Engineer: The surface this antibody Fv covers is mostly helical, with some neighbouring loops, and belongs to SpaK, an SPI-1 type III secretion chaperone from Erwiniaceae.

Target: MDIDIATLVRESLRAGGCDASLLNNFDGHSTILLDFDGLSGILISVVDKQVVLWSQLCEYNSHVLSQVADRVLELLMEPVKYSVTGQLQIAREENVTVLKCVLEQDCLNEAMFGDALETFYLSLHKYCEVLR

Starting design: VH: QVQLQQPGAELVKPGASVKLSCKASGYNFTDYHIHWVKQRPGHGLEWIGEIYPFSGRTNYNEKIQKKATLTADKSSSTAFMQLSSLTSEDSAVYYCARATFIGILAVWGAGTTVTVSS VL: DILLTQSPAILSVSPGERVSFSCRASQSVSNKLHWYQQRTNGSPRLLIKYASTLVSGIPSRFSGSGSGTDFTLSINSVESEDIANYYCQQNYSKPWTFGSGTKLEIK

Predicted starting complex, target first:
């Protein structure tokens, strides 16, 4: 599974014409970092045989979240067909707010994974915009 | 199929303003930036700026005189560029283009020819 | 701002000849340089992205090479439909900039 995920990521990025410099960390940890200029990086992890896309949005601050809660809820209402829950998840991990998605197993092929990754990126950009 | 529709021509008088439209179809309008590019006769292409329709955030080319104001209307899936205080140097074709998520201008409108004359 | 210098301004060639277009950047843009074709009365059409990646639907006679500051677009056998202006463009740093263009003419 780990080799399949690294290969899947590499081939999906190549097929989309993406710069190889987006691939930063292939080694030693079950997590791959895709580093985009000017935006939080996208992390790809394998947890209990499931592929998880996630990103750190900001430092956790309940006051900041309460100020934009209506806009965050509106974003969460968007359907995400590649997610096992049908939606993205926002969560607190220690002192950070994260955006995450557990991918459907049938999305783990070059074409569908590339689409899922792009969709996650487009949503991440909107969450970052709301939370800045 | 992703399309950007622009009107073909605008004739305006010096000193006036014009608002150019760029109607998007075939995708979620708030997902991608819309860029604007100017082309004067006998000159190359000049990047004017960009807008993120989700938030209305803009970024303008600071090396040229500020003539343009970019806006976007989510309900009509239309981006706008207003050009003000027009002179003959503003006579040009103005293109809108959609960037991919990695910043490649792959889809272009047909352009609007603005002619500034008395 | 990153200046893109294209040379020559005009290329005149016979059908079937190989032609090359040069684009030089005033500082490194890595591989974030892209090539466009613009026919008379047409809008720009993306040919090559990231210096060397041919865009889907573009004829295989087009190719691109280079990195850093020196970039080349090539047509290995020019056809009459290739009469156009060709522009390079960088998206490495804002403001994004275009080259001055090279006009391709057929003798």
């Amino acid at each position: 599974m780990d080799i399949d995920i690294a290969t899947l990521v590499r081939e999906s990025l190549r097929a989309g014409g993406c710069d190889a410099s987006l691939l930063n960390n292939f080694d030693g940890h079950s997590t791959i970092l895709l580093d985009f200029d000017g935006l939080s990086g996208i992390l790809i992890s394998v947890v209990d045989k499931q592929v998880v896309l996630w990103s750190q949005l900001c430092e956790y601050n309940s006051h900041v979240l309460s100020q934009v809660a209506d806009r965050v809820l509106e974003l969460l209402m968007e359907p995400v067909k590649y997610s096992v829950t049908g939606q993205l998840q926002i969560a607190r991990e220690e002192n950070v707010t994260v955006l995450k998605c557990v991918l459907e197993q049938d999305c783990l092929n070059e074409a569908m994974f590339g689409d899922a990754l792009e969709t996650f990126y487009l949503s991440l950009h909107k969450y970052c915009e709301v939370l800045r | 199929q992703v399309q950007l529709q622009q009107p073909g021509a605008e004739l305006v008088k010096p000193g006036a303003s014009v608002k150019l439209s760029c109607k998007a179809s075939g995708y979620n309008f708030t997902d991608y930036h819309i860029h604007w590019v100017k082309q004067r006769p006998g000159h190359g292409l000049e990047w004017i700026g960009e807008i993120y329709p989700f938030s209305g955030r803009t970024n303008y080319n600071e090396k040229i005189q500020k003539k343009a104001t970019l806006t976007a209307d989510k309900s009509s899936s239309t981006a706008f560029m207003q050009l003000s205080s027009l002179t003959s140097e503003d006579s040009a074709v103005y293109y809108c283009a959609r960037a991919t998520f990695i910043g490649i201008l792959a889809v272009w409108g047909a352009g609007t020819t603005v002619t500034v004359s008395s | 701002d990153i200046l893109l210098t294209q040379s020559p301004a005009i290329l005149s060639v016979s059908p079937g000849e190989r032609v090359s277009f040069s684009c030089r950047a005033s500082q490194s843009v890595s591989n974030k340089l892209h090539w466009y074709q613009q026919r008379t009365n047409g809008s720009p059409r993306l040919l090559i992205k990231y210096a060397s990646t041919l865009v889907s639907g573009i004829p295989s006679r087009f190719s691109g090479s280079g990195s850093g500051t020196d970039f080349t677009l090539s047509i290995n056998s020019v056809e009459s439909e290739d009469i156009a202006n060709y522009y390079c463009q960088q998206n490495y740093s804002k403001p994004w900039t275009f080259g001055s263009g090279t006009k391709l003419e057929i003798k």

Analyst: Every structure and binding outcome here is computed, and nothing is measured. Numbering is sequential along each chain, and residues without VH or VL are the target's.

Engineer: VH F101, in CDR-H3, lies against F36, E118 and Y121. What does VH F101->W do?

Analyst: It is predicted to be beneficial and is carried forward. Tryptophan keeps those contacts and adds L117, while VL Y50 gains C18. The larger ring probably fills this largely hydrophobic patch better.

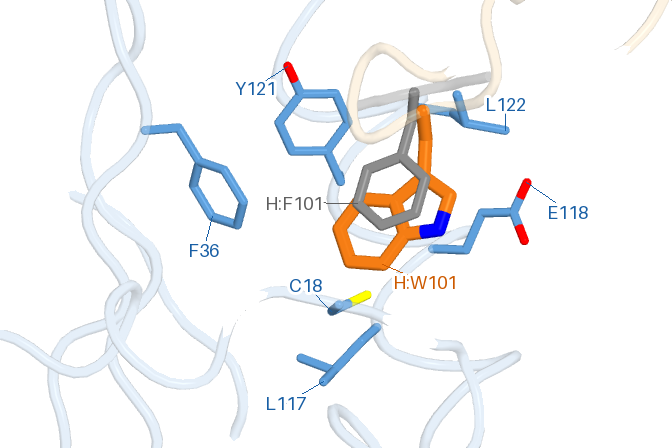
VH F101->W near F36, L117, E118 and Y121, with the old side chain gray, the new one orange and target residues blue. Dashes in these pictures mark polar contacts in a single prediction; the discussion ignores those that don't recur across predictions.

Engineer: VH H33, in CDR-H1, only grazes H125. How about VH H33->Y?

Analyst: Predicted binding is unchanged, so histidine stays. Tyrosine rests more fully against H125, apparently to little benefit.

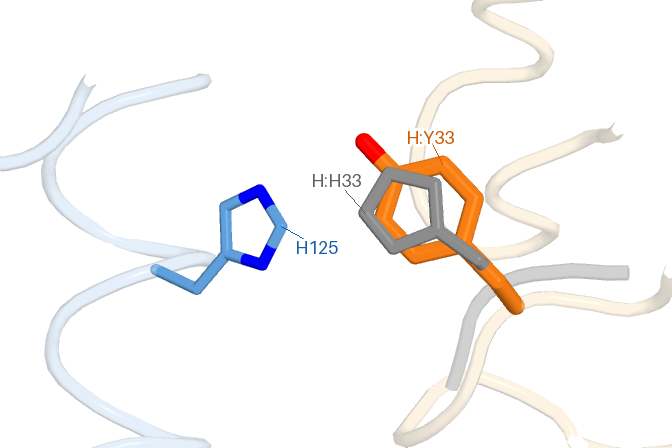
VH H33->Y beside H125.

Engineer: VH R57, in CDR-H2, forms a salt bridge with E129 but also lies against the like-charged R132. And VH R57->F?

Analyst: That variant is predicted to bind more weakly. Phenylalanine merely brushes E129, so the salt bridge likely outweighs any repulsion from R132.

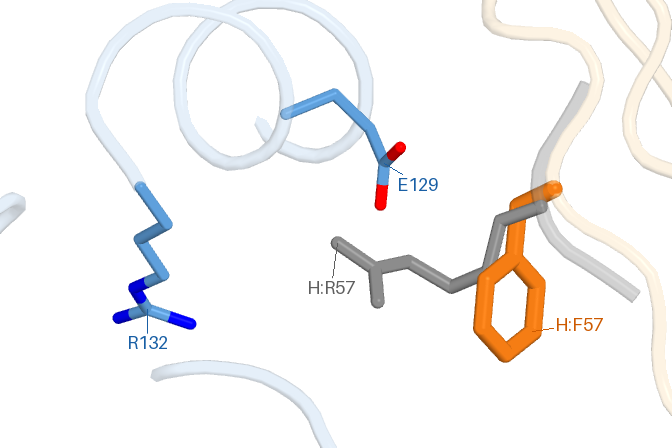
VH R57->F with E129 and R132.

Engineer: Take VH I102->T/VL Y92->S. The CDR-H3 isoleucine touches C18, and the CDR-L3 tyrosine has no lasting target contact.

Analyst: Predicted binding is improved, making this the best design so far. Neither new residue holds a steady contact, so the contacts don't explain the gain, and neither swap can be credited alone.

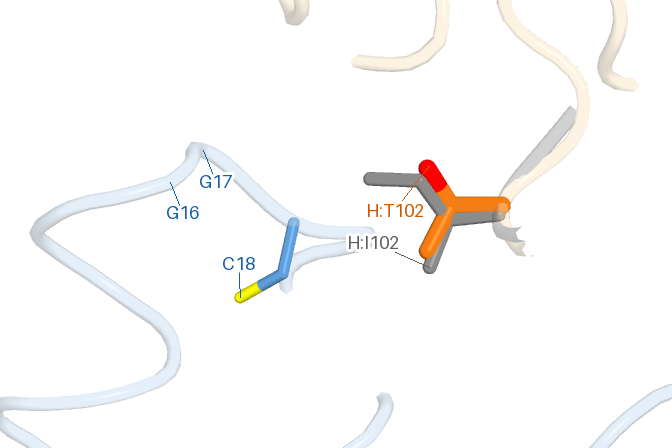
VH I102->T near G16, G17 and C18.

Engineer: VL Y50, in CDR-L2, covers G17, C18 and D19. What about VL Y50->I?

Analyst: The swap is predicted to be neutral and is not kept. Isoleucine retains only G17, and VL K49 loses its hydrogen bond to the G16 backbone. This loop seems to tolerate thinner coverage.

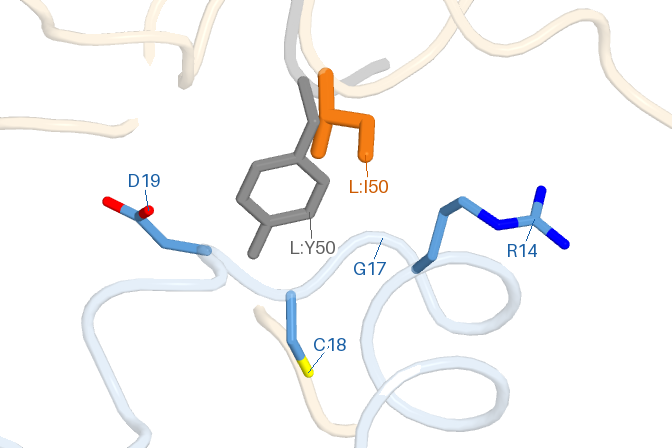
VL Y50->I with G17, C18 and D19.

Engineer: VH Y52, in CDR-H2, sits against H125 and E129. What follows from VH Y52->L?

Analyst: Predicted binding is sharply reduced. The antibody can no longer be placed reliably on the target. Leucine may lack the reach and flat, polar-tipped ring that suit this stretch of helix.

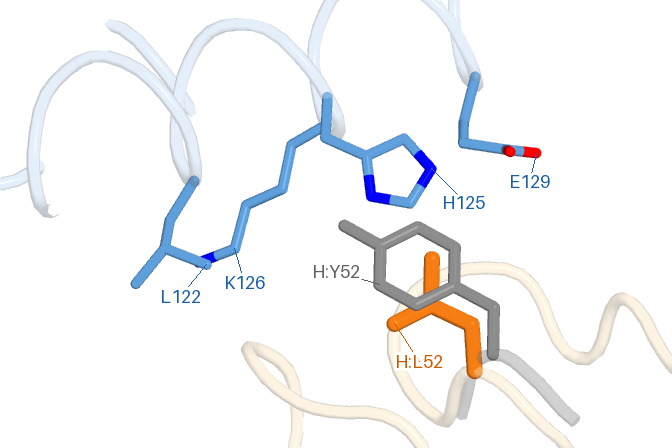
VH Y52->L near H125 and E129.

Engineer: VH T30, in CDR-H1, hydrogen-bonds to K126. How does VH T30->P fare?

Analyst: It is predicted to be deleterious. Proline makes no stable target contact. It has no hydroxyl to offer the lysine and may also constrain the loop.

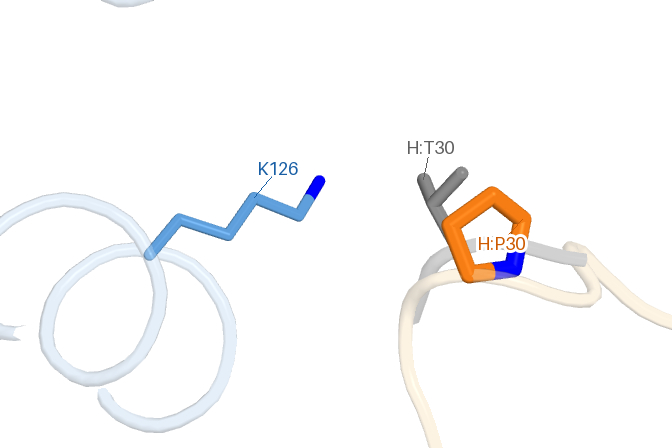
VH T30->P beside K126.

Engineer: VH W101 contacts F36, L117, E118 and Y121. What about VH W101->P?

Analyst: Weaker binding is predicted. Proline touches E118, Y121 and L122 and makes a backbone hydrogen bond with Y121, but it loses F36 and L117, and VL N31 leaves D19. The small ring probably cannot span the patch.

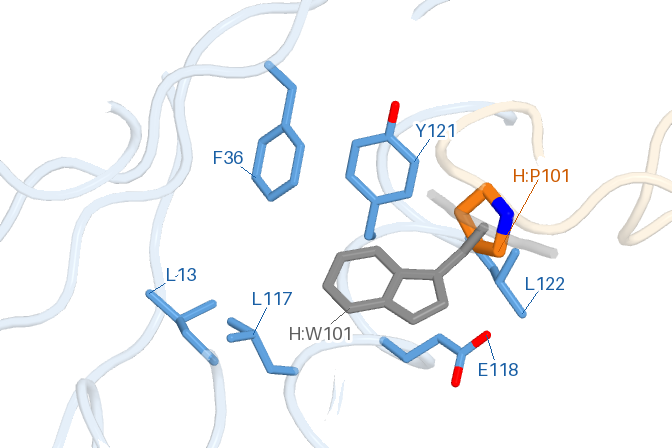
VH W101->P among F36, L117, E118, Y121 and L122.

Engineer: Consider VH H33->D/VL V29->I. The histidine skims H125, and the CDR-L1 valine has no regular target contact.

Analyst: Together they are predicted to be neutral, and neither is retained. Aspartate still skims H125, isoleucine gains no steady contact, and VL N31 loses D19. Both positions look peripheral.

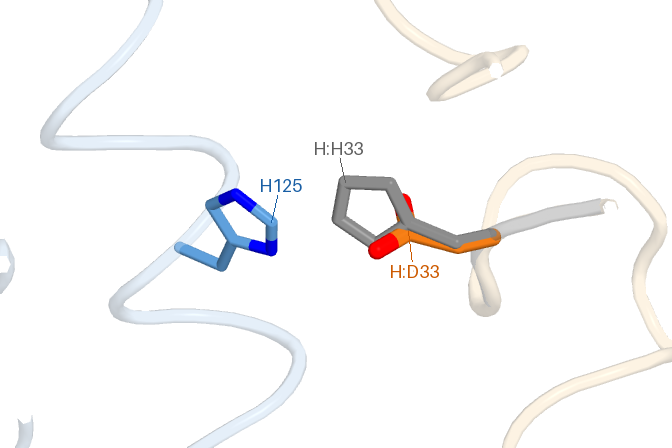
VH H33->D beside H125.

Engineer: And VH Y32->L/VH Y52->H? The first tyrosine, in CDR-H1, hydrogen-bonds to E118 and touches L122, while the second meets H125 and E129.

Analyst: This variant is predicted to bind far more weakly, and its placement is uncertain. Leucine cannot make that hydrogen bond and histidine is shorter than tyrosine, so either swap could contribute.

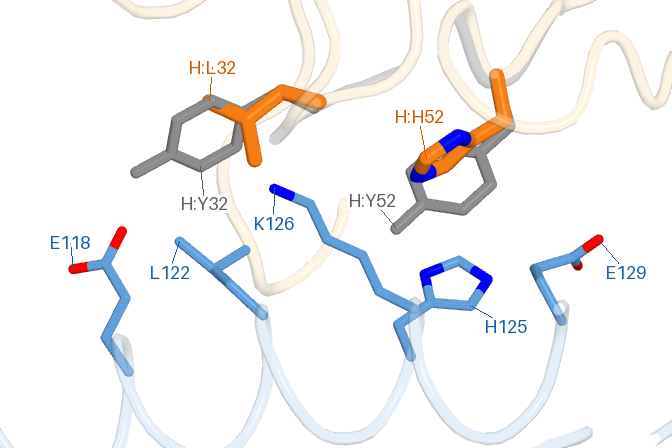
VH Y32->L/VH Y52->H laid onto the earlier design's pose, with E118, L122, H125 and E129.

Engineer: What of VH Y52->S/VL N31->Y? Again the tyrosine meets H125 and E129. The CDR-L1 asparagine hydrogen-bonds to the C18 and A20 backbone and touches D19 and A20.

Analyst: Predicted binding is greatly reduced, and no dependable arrangement emerges. Serine removes the ring, and a bulky tyrosine is unlikely to reproduce the amide's backbone bonds. Their separate costs are unknown.

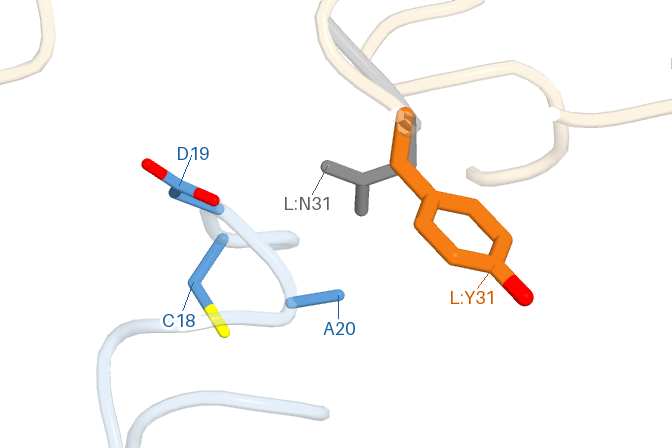
VL N31->Y laid onto the earlier design's pose, with C18, D19 and A20.

Engineer: How about VH H33->E/VH W101->V, altering the light touch on H125 and the ring against F36, L117, E118 and Y121?

Analyst: The pair is predicted to be deleterious. Glutamate still only grazes H125. Valine contacts E118, Y121 and L122 but misses F36 and L117, while VL N31 loses D19 and VL Y50 loses C18. The resemblance to proline suggests the missing tryptophan matters, though neither swap is isolated.

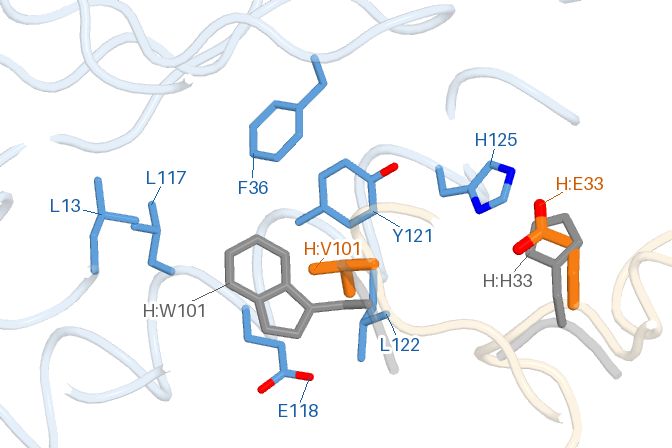
VH H33->E/VH W101->V with F36, L117, E118, Y121, L122 and H125.

Engineer: In VH N28->D/VH G103->K, the CDR-H1 asparagine just reaches K126, and the CDR-H3 glycine has no persistent target contact. What happens?

Analyst: The variant is predicted to bind more tightly and becomes the best design so far. Aspartate forms a salt bridge with K126, and lysine brushes D37. Each puts a charge near its opposite, which plausibly helps, but the credit cannot be divided.

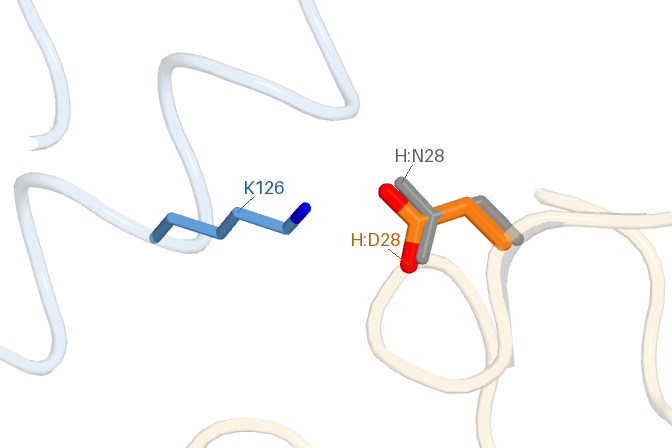
VH N28->D beside K126.

Engineer: VL Y50 still covers G17, C18 and D19. What does VL Y50->W do?

Analyst: Predicted binding is unchanged, and tyrosine stays. Tryptophan covers the same residues, so side-chain size seems to matter little here.

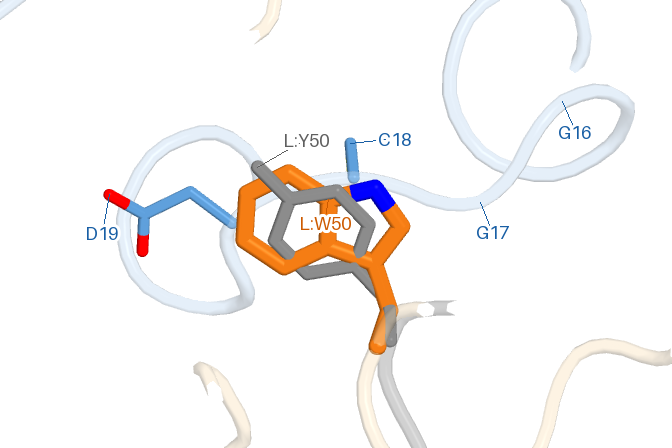
VL Y50->W with G17, C18 and D19.

Engineer: And VH H33->D alone, where histidine grazes H125?

Analyst: It is predicted to be neutral and is left out. Aspartate makes the same marginal contact, again suggesting a permissive position.

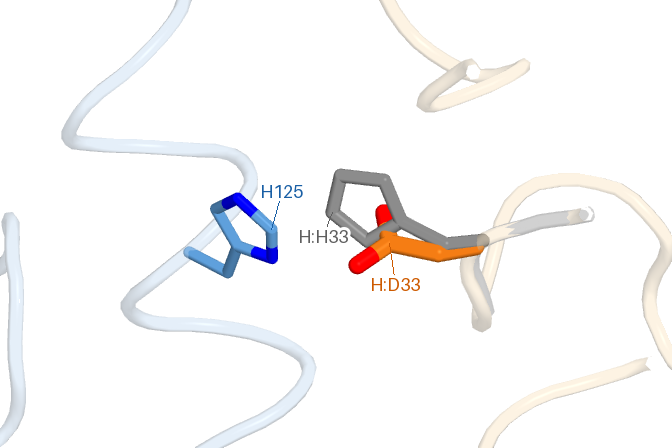
VH H33->D next to H125.

Engineer: Consider VH Y52->F/VH F54->L in CDR-H2. The tyrosine meets H125 and E129, and the phenylalanine nestles among L75, K126, E129 and V130.

Analyst: Much weaker binding is predicted, with no trustworthy model of the complex. One swap removes a hydroxyl and the other an aromatic ring. Either loss may matter, so this doesn't establish that the hydroxyl is essential.

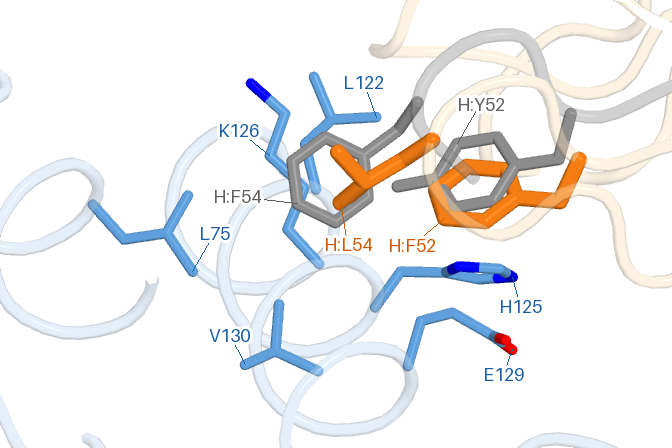
VH Y52->F/VH F54->L with L75, H125, K126, E129 and V130.

Engineer: What about VH Y52->H/VL S30->D? The tyrosine contacts H125 and E129, and the CDR-L1 serine lightly touches A20.

Analyst: The combination is predicted to be strongly deleterious. Histidine keeps H125 but loses E129, and aspartate has no steady contact. Every variant replacing VH Y52 fares far worse, which points to that swap, although only leucine appears alone.

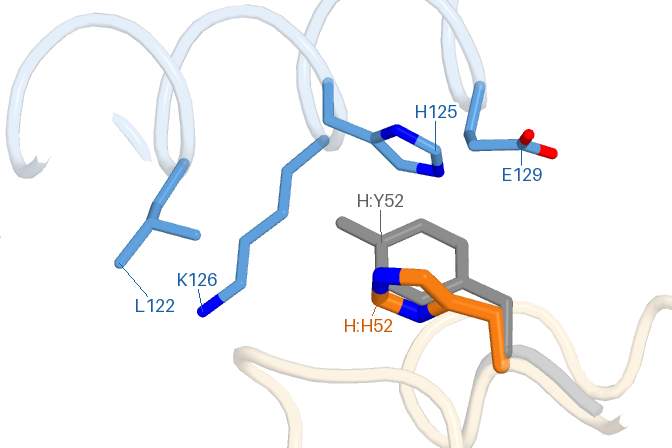
VH Y52->H near H125 and E129.

Engineer: Which design is best overall?

Analyst: The one carrying VH N28->D/VH F101->W/VH I102->T/VH G103->K/VL Y92->S. It is predicted to bind far more tightly than the start, with a confidently modelled interface.

Final design: VH: QVQLQQPGAELVKPGASVKLSCKASGYDFTDYHIHWVKQRPGHGLEWIGEIYPFSGRTNYNEKIQKKATLTADKSSSTAFMQLSSLTSEDSAVYYCARATWTKILAVWGAGTTVTVSS VL: DILLTQSPAILSVSPGERVSFSCRASQSVSNKLHWYQQRTNGSPRLLIKYASTLVSGIPSRFSGSGSGTDFTLSINSVESEDIANYYCQQNSSKPWTFGSGTKLEIK

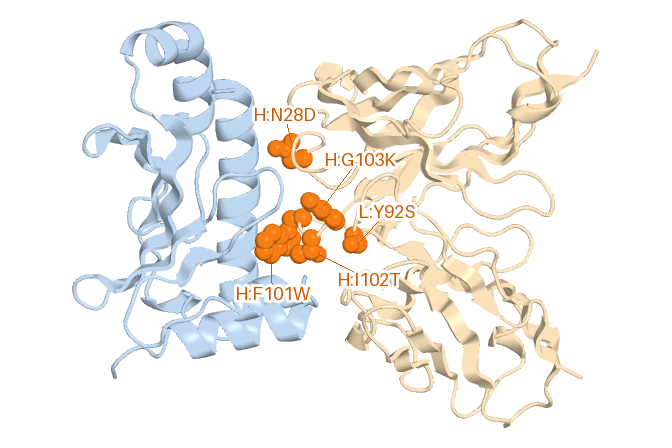
The whole final complex, with the target pale blue, the binder pale orange and side chains that differ from the start as orange spheres.

Engineer: So what does this target want from a binder?

Analyst: The predictions favor aromatic side chains along the helical face: tryptophan at VH 101 against F36, L117, E118 and Y121, and tyrosine at VH 52 against H125 and E129. VH Y32 and VH F54 flank them, though neither is changed alone.

They also favor polar and oppositely charged partners. VH D28, VH T30 and VH D31 surround K126, while VH S55 and VH R57 engage E129. Around the G16 to A20 stretch, VL N31 and VL K49 bond to the backbone, and VL K32, initially paired with D37, pairs with D19.

VH 33 and VL 50 tolerate several side chains without predicted gain. The changes to avoid are replacing VH Y52, shrinking VH W101, and giving up the hydrogen bond of VH T30 or the salt bridge of VH R57.